The binder, an antibody Fv, covered a surface of mixed chemistry on its target, a ribbon-helix-helix protein CopG domain-containing protein. The heavy chain (HC) lay over strands bearing aromatic and charged side chains, while the light chain (LC) reached across an acidic loop to a basic patch at the start of a helix. Every structure and outcome here was computed, and none was measured in an assay.

Target sequence: MKKQRNKYIELRIPSKYKNVFYEKRELIKQEIDRILNSQREFKEIESNEIYDERVFFTIDELYYQKLKELANKYNMKISKLIRSIFFKLI

Starting design: VH: EVQLVQSGAEVKKPGSSVKVSCKASGYTFTKHNISWVRQAPGQGLEWMGEIVIDLDIIYYAQKFQGRVTITADESTSTAYMELSSLRSEDTAVYYCARNDGGRDYFLYWGQGTLVTVSS VL: NFMLTQPHSVSESPGKTVTISCTRSSGKIRNSGVQWYQQRPGSAPTTVIYRNSKRPSGVPDRFSGSIDSSSNSASLTISGLKTEDEADYYCQSSDVDDNNVVFGGGTKLTVL

Here is the predicted structure of the unmutated complex.
């Protein structure tokens, strides 16, 4: 029986990274935790590639609120934040 | 051999609802999203929304929020679009189209379903 | 939240080359990818270009697509124009940070 308390954050990435994105879900969460604790500036990481694959980052409500705070701190959308962290890890 | 086969044309009165079906074949239904696109007579293409079938997540274009319901039935490999509170300006051909995976481009289109709303 | 602007119509003679433009009002066209759809009267759209410049199987190589990041625009080029190319052509792109798919207004291509 599936629980229904998850939040889905939709973001776009280059399609070649779809499987790698899902493989790295836990690493992305670990990196978010490091950034929350580090007090360092974080800036958007972009690529020149086409971001044409829709992927979903699944988190619980409590973690979602942490992400909202972090996104507001860096004045960027949650989708840009998660995509930037993913690009850092690849 | 990918096919999207839609239900037949409908004539509706203002204020009623219409539900258009889109039966998919030739691929694993849950591996691709389905989008709905409409085209009023003499007008361009207009995206209405999409369903991420394996997660049961639905996105609606803001213009249609509150009037459109997009669903899917995995057991029949069929997607549905229901538009309520119909007006004459909803007269259009309604297309389903398959997103390639979760990607933002459509390589496969249904044949279209004409919905005519007249008093 | 952006628009894709196309010319309303273009015309050219058989055997010649035509280019249809598609200009994006905001957000980088380079990251969004551009598709082109051909629609003949009474028919569903068919894809002639996806991901800026790729052709689906069965689309002749006289159809080509490109983008220009400096003008934030895309182009569909049809060389060796044939009378069967007479159709409406739509560009399409997406917002990479919102749930929004946008079509251009369409261009009627007339082959004289």
């Amino acid at each position: 029986m599936k629980k229904q308390r998850n939040k889905y954050i939709e973001l776009r990435i280059p399609s070649k990274y779809k499987n790698v994105f899902y493989e790295k879900r836990e690493l992305i969460k670990q990196e978010i935790d490091r950034i929350l604790n580090s007090q360092r500036e974080f800036k958007e990481i972009e690529s020149n590639e086409i971001y044409d694959e829709r992927v979903f980052f699944t988190i619980d409500e409590l973690y979602y609120q942490k992400l909202k705070e972090l996104a507001n701190k860096y004045n960027m959308k949650i989708s840009k934040l998660i995509r930037s962290i993913f690009f850092k890890l690849i | 051999e990918v096919q999207l086969v839609q239900s037949g044309a409908e004539v509706k009165k203002p204020g009623s609802s219409v539900k258009v079906s889109c039966k998919a074949s030739g691929y694993t239904f849950t591996k691709h999203n389905i989008s709905w696109v409409r085209q009023a007579p003499g007008q361009g293409l207009e995206w209405m929304g999409e369903i991420v079938i394996d997660l049961d997540i639905i996105y609606y274009a803001q213009k249609f929020q509150g009037r459109v319901t997009i669903t899917a039935d995995e057991s029949t490999s069929t997607a549905y679009m229901e538009l309520s509170s119909l007006r004459s300006e909803d007269t259009a051909v309604y297309y389903c189209a398959r997103n390639d995976g979760g990607r933002d481009y459509f390589l496969y289109w249904g044949q279209g379903t004409l919905v005519t709303v007249s008093s | 939240n952006f628009m894709l602007t196309q010319p309303h119509s273009v015309s050219e003679s058989p055997g010649k080359t035509v280019t249809i433009s598609c200009t994006r009002s905001s957000g980088k066209i380079r990251n969004s990818g551009v598709q082109w759809y051909q629609q003949r009267p009474g028919s569903a759209p068919t894809t002639v270009i996806y991901r800026n410049s790729k052709r689906p199987s069965g689309v002749p190589d006289r159809f080509s697509g490109s983008i220009d990041s400096s003008s934030n625009s895309a182009s569909l080029t049809i060389s060796g124009l044939k009378t069967e190319d007479e159709a409406d052509y739509y560009c399409q792109s997406s917002d990479v940070d919102d749930n929004n798919v946008v079509f251009g207004g369409g261009t009627k291509l007339t082959v004289l």

Numbering is sequential along each chain and does not follow an antibody scheme. Binder residues carry HC or LC, and unprefixed residues belong to the target. Each round edited the template, meaning the best design up to that point.

## Round 1: LC positions 30 and 33

LC R30Y and LC G33I together decreased predicted affinity, so the starting design remained the template. LC Tyr30 still lay against Asn48 but lacked the arginine's hydrogen bond to it, and the nearby salt bridge from LC Lys28 to Glu46 disappeared. LC Ile33 reached Asp52, whereas the glycine had only grazed Ile50. That nonpolar contact with a carboxylate was probably a poor exchange for the lost polar bonds.

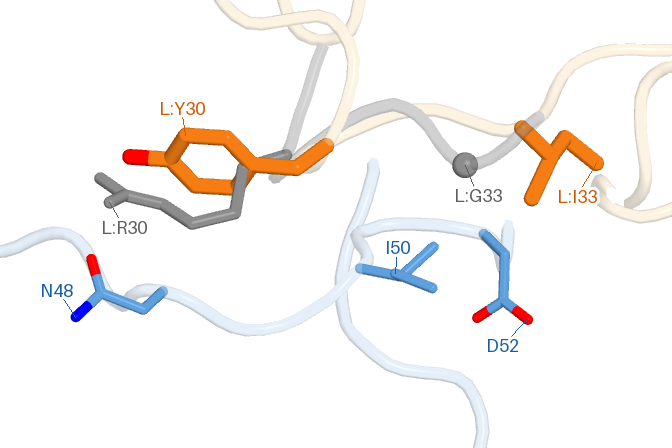
LC R30Y and LC G33I near Asn48, Ile50 and Asp52, with old side chains gray, new ones orange and target residues blue. Each close-up shows one of several predicted models, with close polar atoms joined by dashes; a bond that most other predictions lack is treated as absent in the text.

## Round 2: LC position 99

Predicted affinity increased with LC N99P, which entered the template. The asparagine had skimmed Glu10 and Arg12, and the proline merely brushed Glu10. Elsewhere, HC Tyr105 gained packing and a hydrogen bond with Asp52, and HC Gly102 gained a backbone hydrogen bond to Arg12, although HC Tyr59 eased off Glu10. Proline restricts the backbone, so it may have helped indirectly by shaping the neighboring loops.

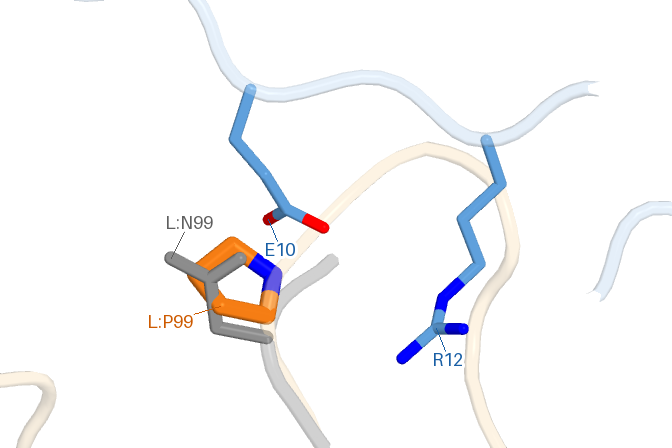
LC N99P beside target Glu10 and Arg12.

## Round 3: HC position 59 and LC positions 51, 95 and 96

Combining HC Y59H with LC R51Y, D95R and V96A decreased predicted affinity sharply, and the set was discarded. LC Arg95 brought a positive charge close to Lys77, LC Tyr51 replaced a salt bridge to Asp52 with a hydrogen bond, and LC Ala96 lost the valine's packing against Arg12 and Tyr51. Repulsion and lost contacts plausibly outweighed gains such as a hydrogen bond from HC His59 to Glu10.

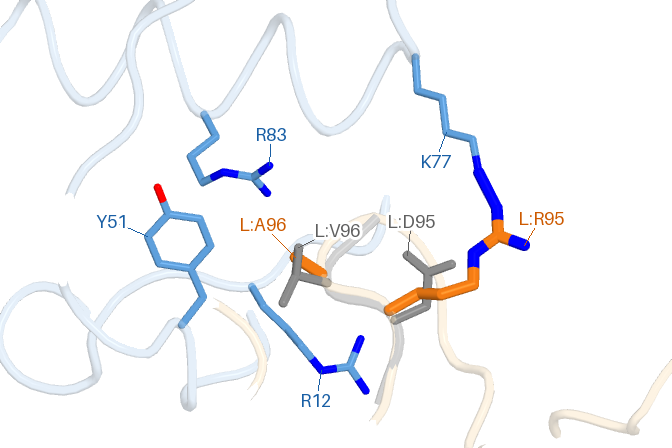
LC V96A and LC D95R among target Arg12, Tyr51, Lys77 and Arg83.

## Round 4: HC position 55 and LC position 99

HC L55I with LC P99N lowered predicted affinity, leaving the template as it was. HC Ile55 touched both Tyr8 and Phe56, where the template's leucine rested only on Phe56. LC Asn99 brushed Glu10 as the proline had, but HC Tyr105 lost its hydrogen bond to Asp52. Undoing round 2 was the likelier cause, though the isoleucine was not tested alone.

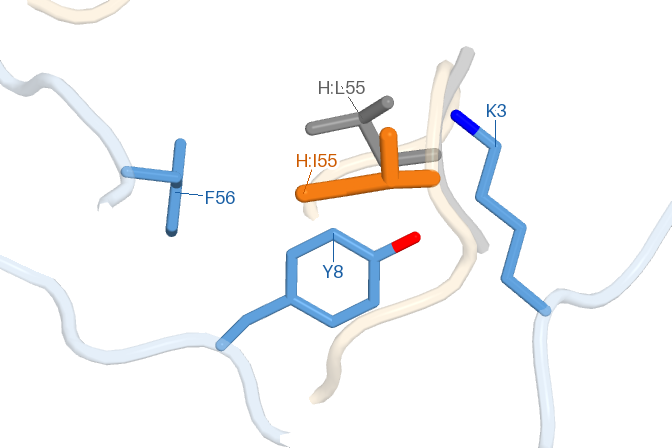
HC L55I with target Lys3, Tyr8 and Phe56.

## Round 5: LC position 98

LC D98E left predicted affinity essentially unchanged and was not adopted. Both acids lay against Lys77 and formed a salt bridge with it, suggesting that the flexible lysine could accommodate either length. The neighboring LC Asp97 lost a hydrogen bond to Ser79 at no evident cost.

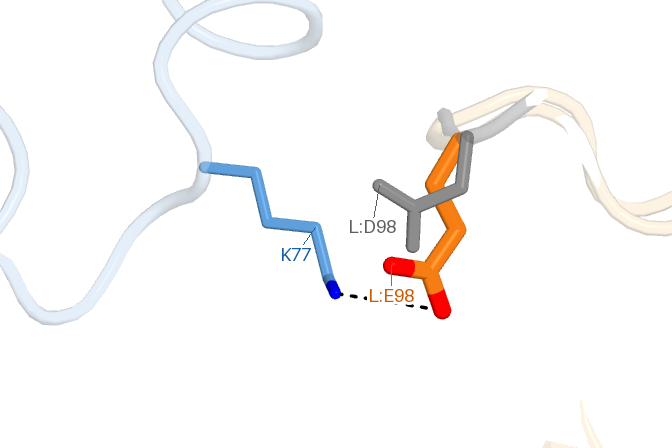
LC D98E next to target Lys77.

## Round 6: LC position 32

With LC S32V, predicted affinity decreased, and the serine stayed. The serine had grazed Ile50, and valine added only glancing contacts with Arg12 and Tyr51. Next door, LC Asn31 lost its hydrogen bonds to the backbone of Ser47 and Glu49. The branched side chain may have disturbed the fit between the two loops.

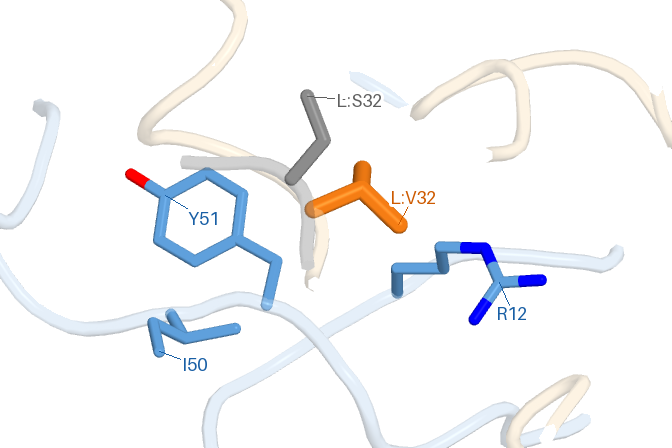
LC S32V near target Arg12, Ile50 and Tyr51.

## Round 7: LC positions 30, 31, 33 and 97

LC R30S, N31Q, G33Y and D97E jointly decreased predicted affinity, and none was kept. LC Ser30 gave up the bonds that the template's arginine made to Glu46 and Asn48, while LC Gln31 preserved the asparagine's hydrogen bonds but not its packing against Tyr51. LC Glu97 still paired with Arg83, yet lost the Lys80 salt bridge and approached the like-charged Glu46. New contacts from LC Tyr33 to Ile50 and Asp52 apparently could not compensate.

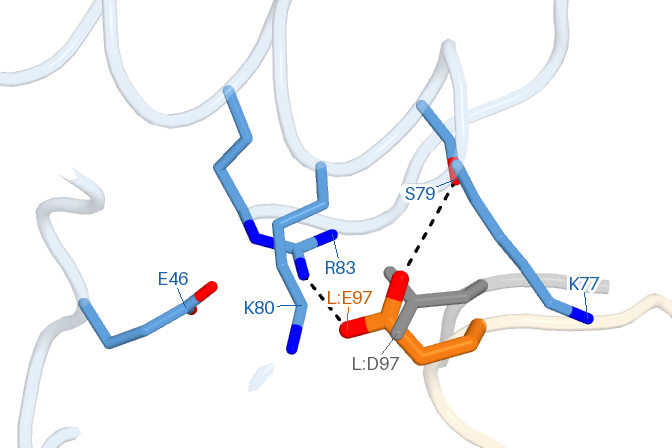
LC D97E among target Glu46, Lys77, Ser79, Lys80 and Arg83.

## Round 8: LC positions 28 and 98

Predicted affinity fell when LC K28Y was paired with LC D98T, so the template stood. LC Lys28 had formed a salt bridge with Glu46, whereas the tyrosine found no lasting partner. LC Thr98 stayed against Lys77 without a charge to pair with it. HC Gly102 also lost its backbone hydrogen bonds to Arg12 and Arg54, and this round alone could not apportion the blame.

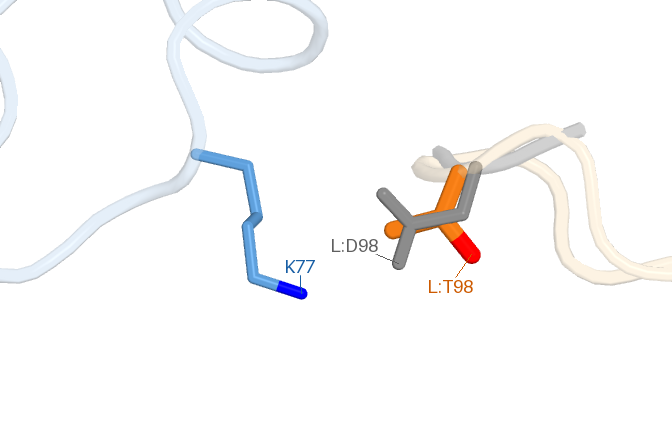
LC D98T beside target Lys77.

## Round 9: LC position 98

LC D98N made no appreciable difference to predicted affinity, and the aspartate was retained. Asparagine is similar in size but neutral, and it kept only faint contact with Lys77 and Glu10. The Lys77 salt bridge therefore seemed dispensable, which made LC K28Y the stronger suspect in round 8.

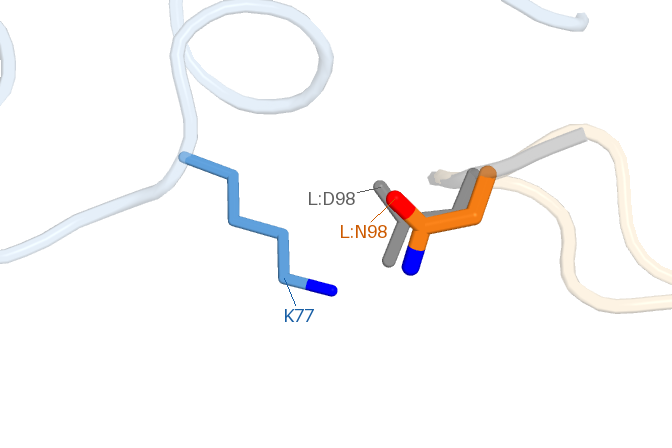
LC D98N with target Lys77.

## Round 10: LC positions 31 and 99

LC N31H and LC P99N brought a decrease in predicted affinity and were dropped. Histidine added packing against Glu46 and another hydrogen bond to Tyr51, but lost the asparagine's bond to the Glu49 backbone. LC Asn99 again only skimmed Glu10. Since removing the proline could explain the decrease by itself, the histidine's effect remained uncertain.

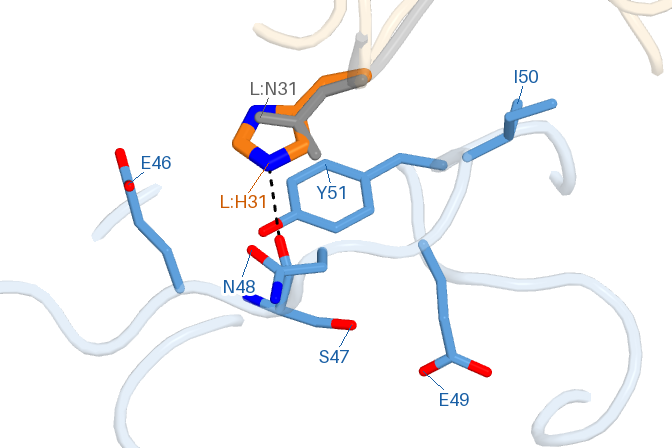
LC N31H along the target loop from Glu46 to Tyr51.

## Round 11: LC position 30

On its own, LC R30I decreased predicted affinity, so the arginine stayed. Isoleucine preserved the packing against Asn48 but could form neither the hydrogen bond to it nor the salt bridge with Glu46. In line with rounds 1 and 7, this acidic loop appeared to prefer a positively charged hydrogen bond donor to bulk alone.

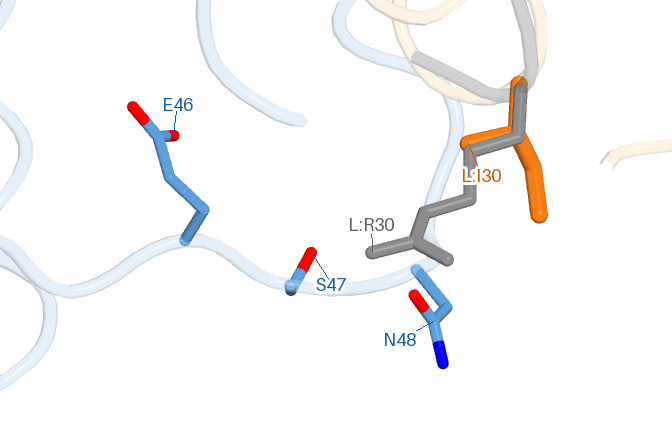
LC R30I near target Glu46, Ser47 and Asn48.

## Round 12: HC position 102 and LC position 94

HC G102Y and LC S94Y increased predicted affinity, and both joined the template. HC Tyr102 kept the glycine's backbone hydrogen bond to Arg54, lost the one to Arg12, and settled against Arg54 and Phe56. Where the serine had made no stable contact, LC Tyr94 met Arg12 and Asp52 and hydrogen bonded to the Tyr51 backbone. Tyrosine rings suit the flat faces of arginines and aromatics, so either edit or both could have contributed.

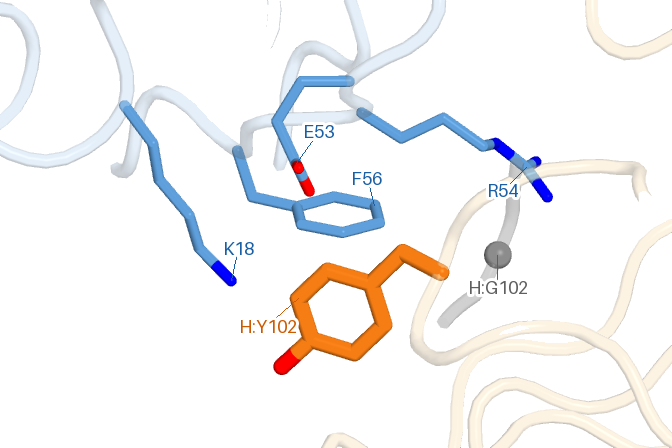
HC G102Y with target Lys18, Glu53, Arg54 and Phe56.

## Round 13: LC position 98

Tried on the updated template, LC D98E again left predicted affinity about level and was set aside. Glutamate maintained the salt bridge to Lys77 and added some packing against it, reinforcing the impression of a tolerant position.

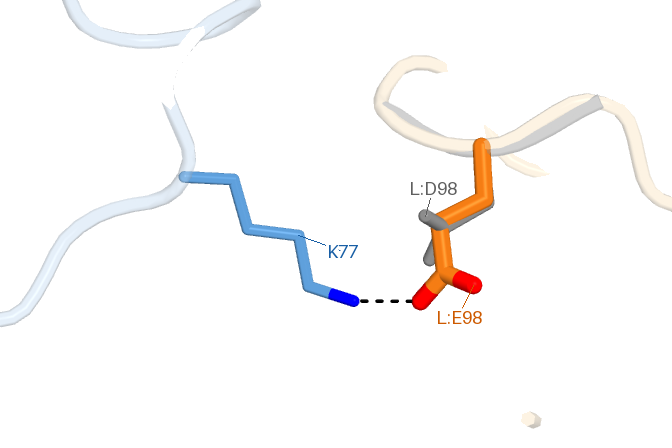
LC D98E alongside target Lys77.

## Round 14: HC positions 33, 58 and 107 and LC position 56

HC N33I, I58P and L107F, together with LC P56F, raised predicted affinity and were all carried forward. Only HC Ile33 touched the target consistently, resting against Arg54, which the asparagine had scarcely reached. Nearby, HC Leu55 regained Tyr8, and HC Tyr59 replaced HC Ile57 against Phe56. Better packing over the strands was a plausible cause, but the other three edits may have acted indirectly.

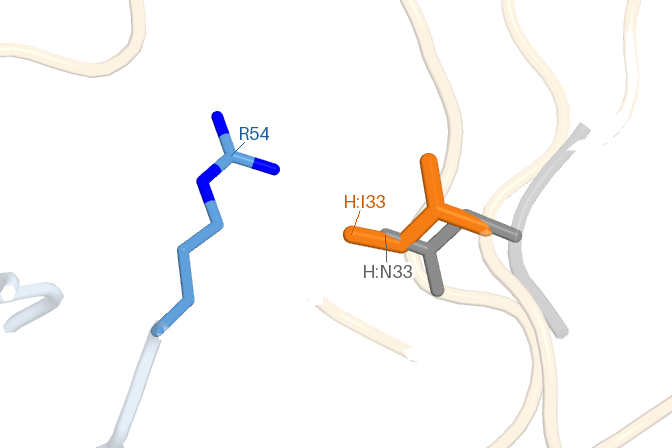
HC N33I beside target Arg54.

## Round 15: HC positions 102 and 104 and LC positions 52 and 97

After HC Y102E and D104E were combined with LC N52Y and D97L, predicted affinity decreased, and the template was kept. HC Glu102 lost the ring's packing against Arg54 and Phe56, while LC Leu97 still touched Lys80 but forfeited the salt bridges to Lys80 and Arg83. These losses probably outweighed an added salt bridge from HC Glu104 to Arg54 and closer contact between LC Tyr52 and Ile50.

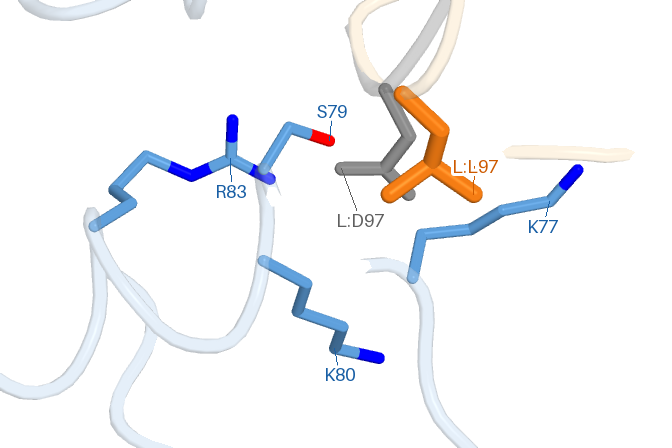
LC D97L among target Lys77, Ser79, Lys80 and Arg83.

## The resulting design and its lessons

The best design was the template from round 14, with a predicted affinity far above that of the start and a confidently modelled interface. It carried HC N33I, I58P, G102Y and L107F, plus LC P56F, S94Y and N99P.

Final design: VH: EVQLVQSGAEVKKPGSSVKVSCKASGYTFTKHIISWVRQAPGQGLEWMGEIVIDLDIPYYAQKFQGRVTITADESTSTAYMELSSLRSEDTAVYYCARNDGYRDYFFYWGQGTLVTVSS VL: NFMLTQPHSVSESPGKTVTISCTRSSGKIRNSGVQWYQQRPGSAPTTVIYRNSKRFSGVPDRFSGSIDSSSNSASLTISGLKTEDEADYYCQSYDVDDPNVVFGGGTKLTVL

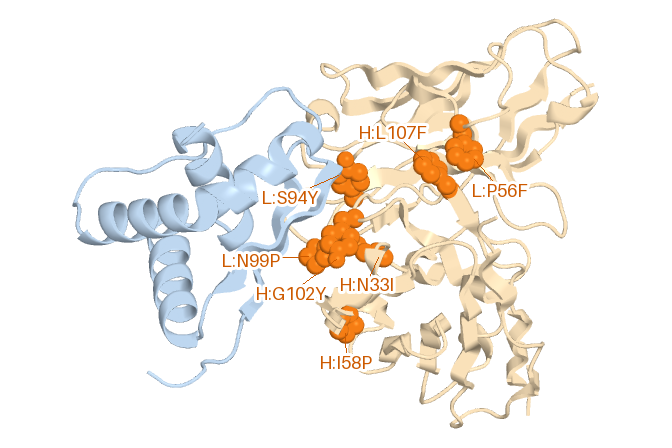
The whole final complex, with the target pale blue, the binder pale orange and side chains that differ from the start as orange spheres.

Over the strands, the predictions favored nonpolar and aromatic cover for Tyr8, Arg54 and Phe56, supplied by HC Ile33, Val52, Leu55, Ile57, Tyr59 and Tyr102, with LC Tyr94 and HC Tyr105 around Asp52. Complementary charges accompanied this packing: HC Glu50 for Arg54, HC Asp104 for Arg12, HC Arg103 for Glu53 and LC Arg51 for Asp52.

Along the acidic loop, they favored positive side chains at LC 28 and 30, backbone hydrogen bonding from LC Asn31, and a small serine at LC 32. At the basic patch, LC Asp97 paired with Lys80 and Arg83, while LC 98 tolerated glutamate or asparagine. Proline was preferred at LC 99 despite hardly touching the target.

The clearest things to avoid were branched nonpolar replacements at LC 30 and 32. Combined edits also argued, less directly, against a positive charge near Lys77, a smaller side chain at LC 96 and replacement of the aspartate at LC 97.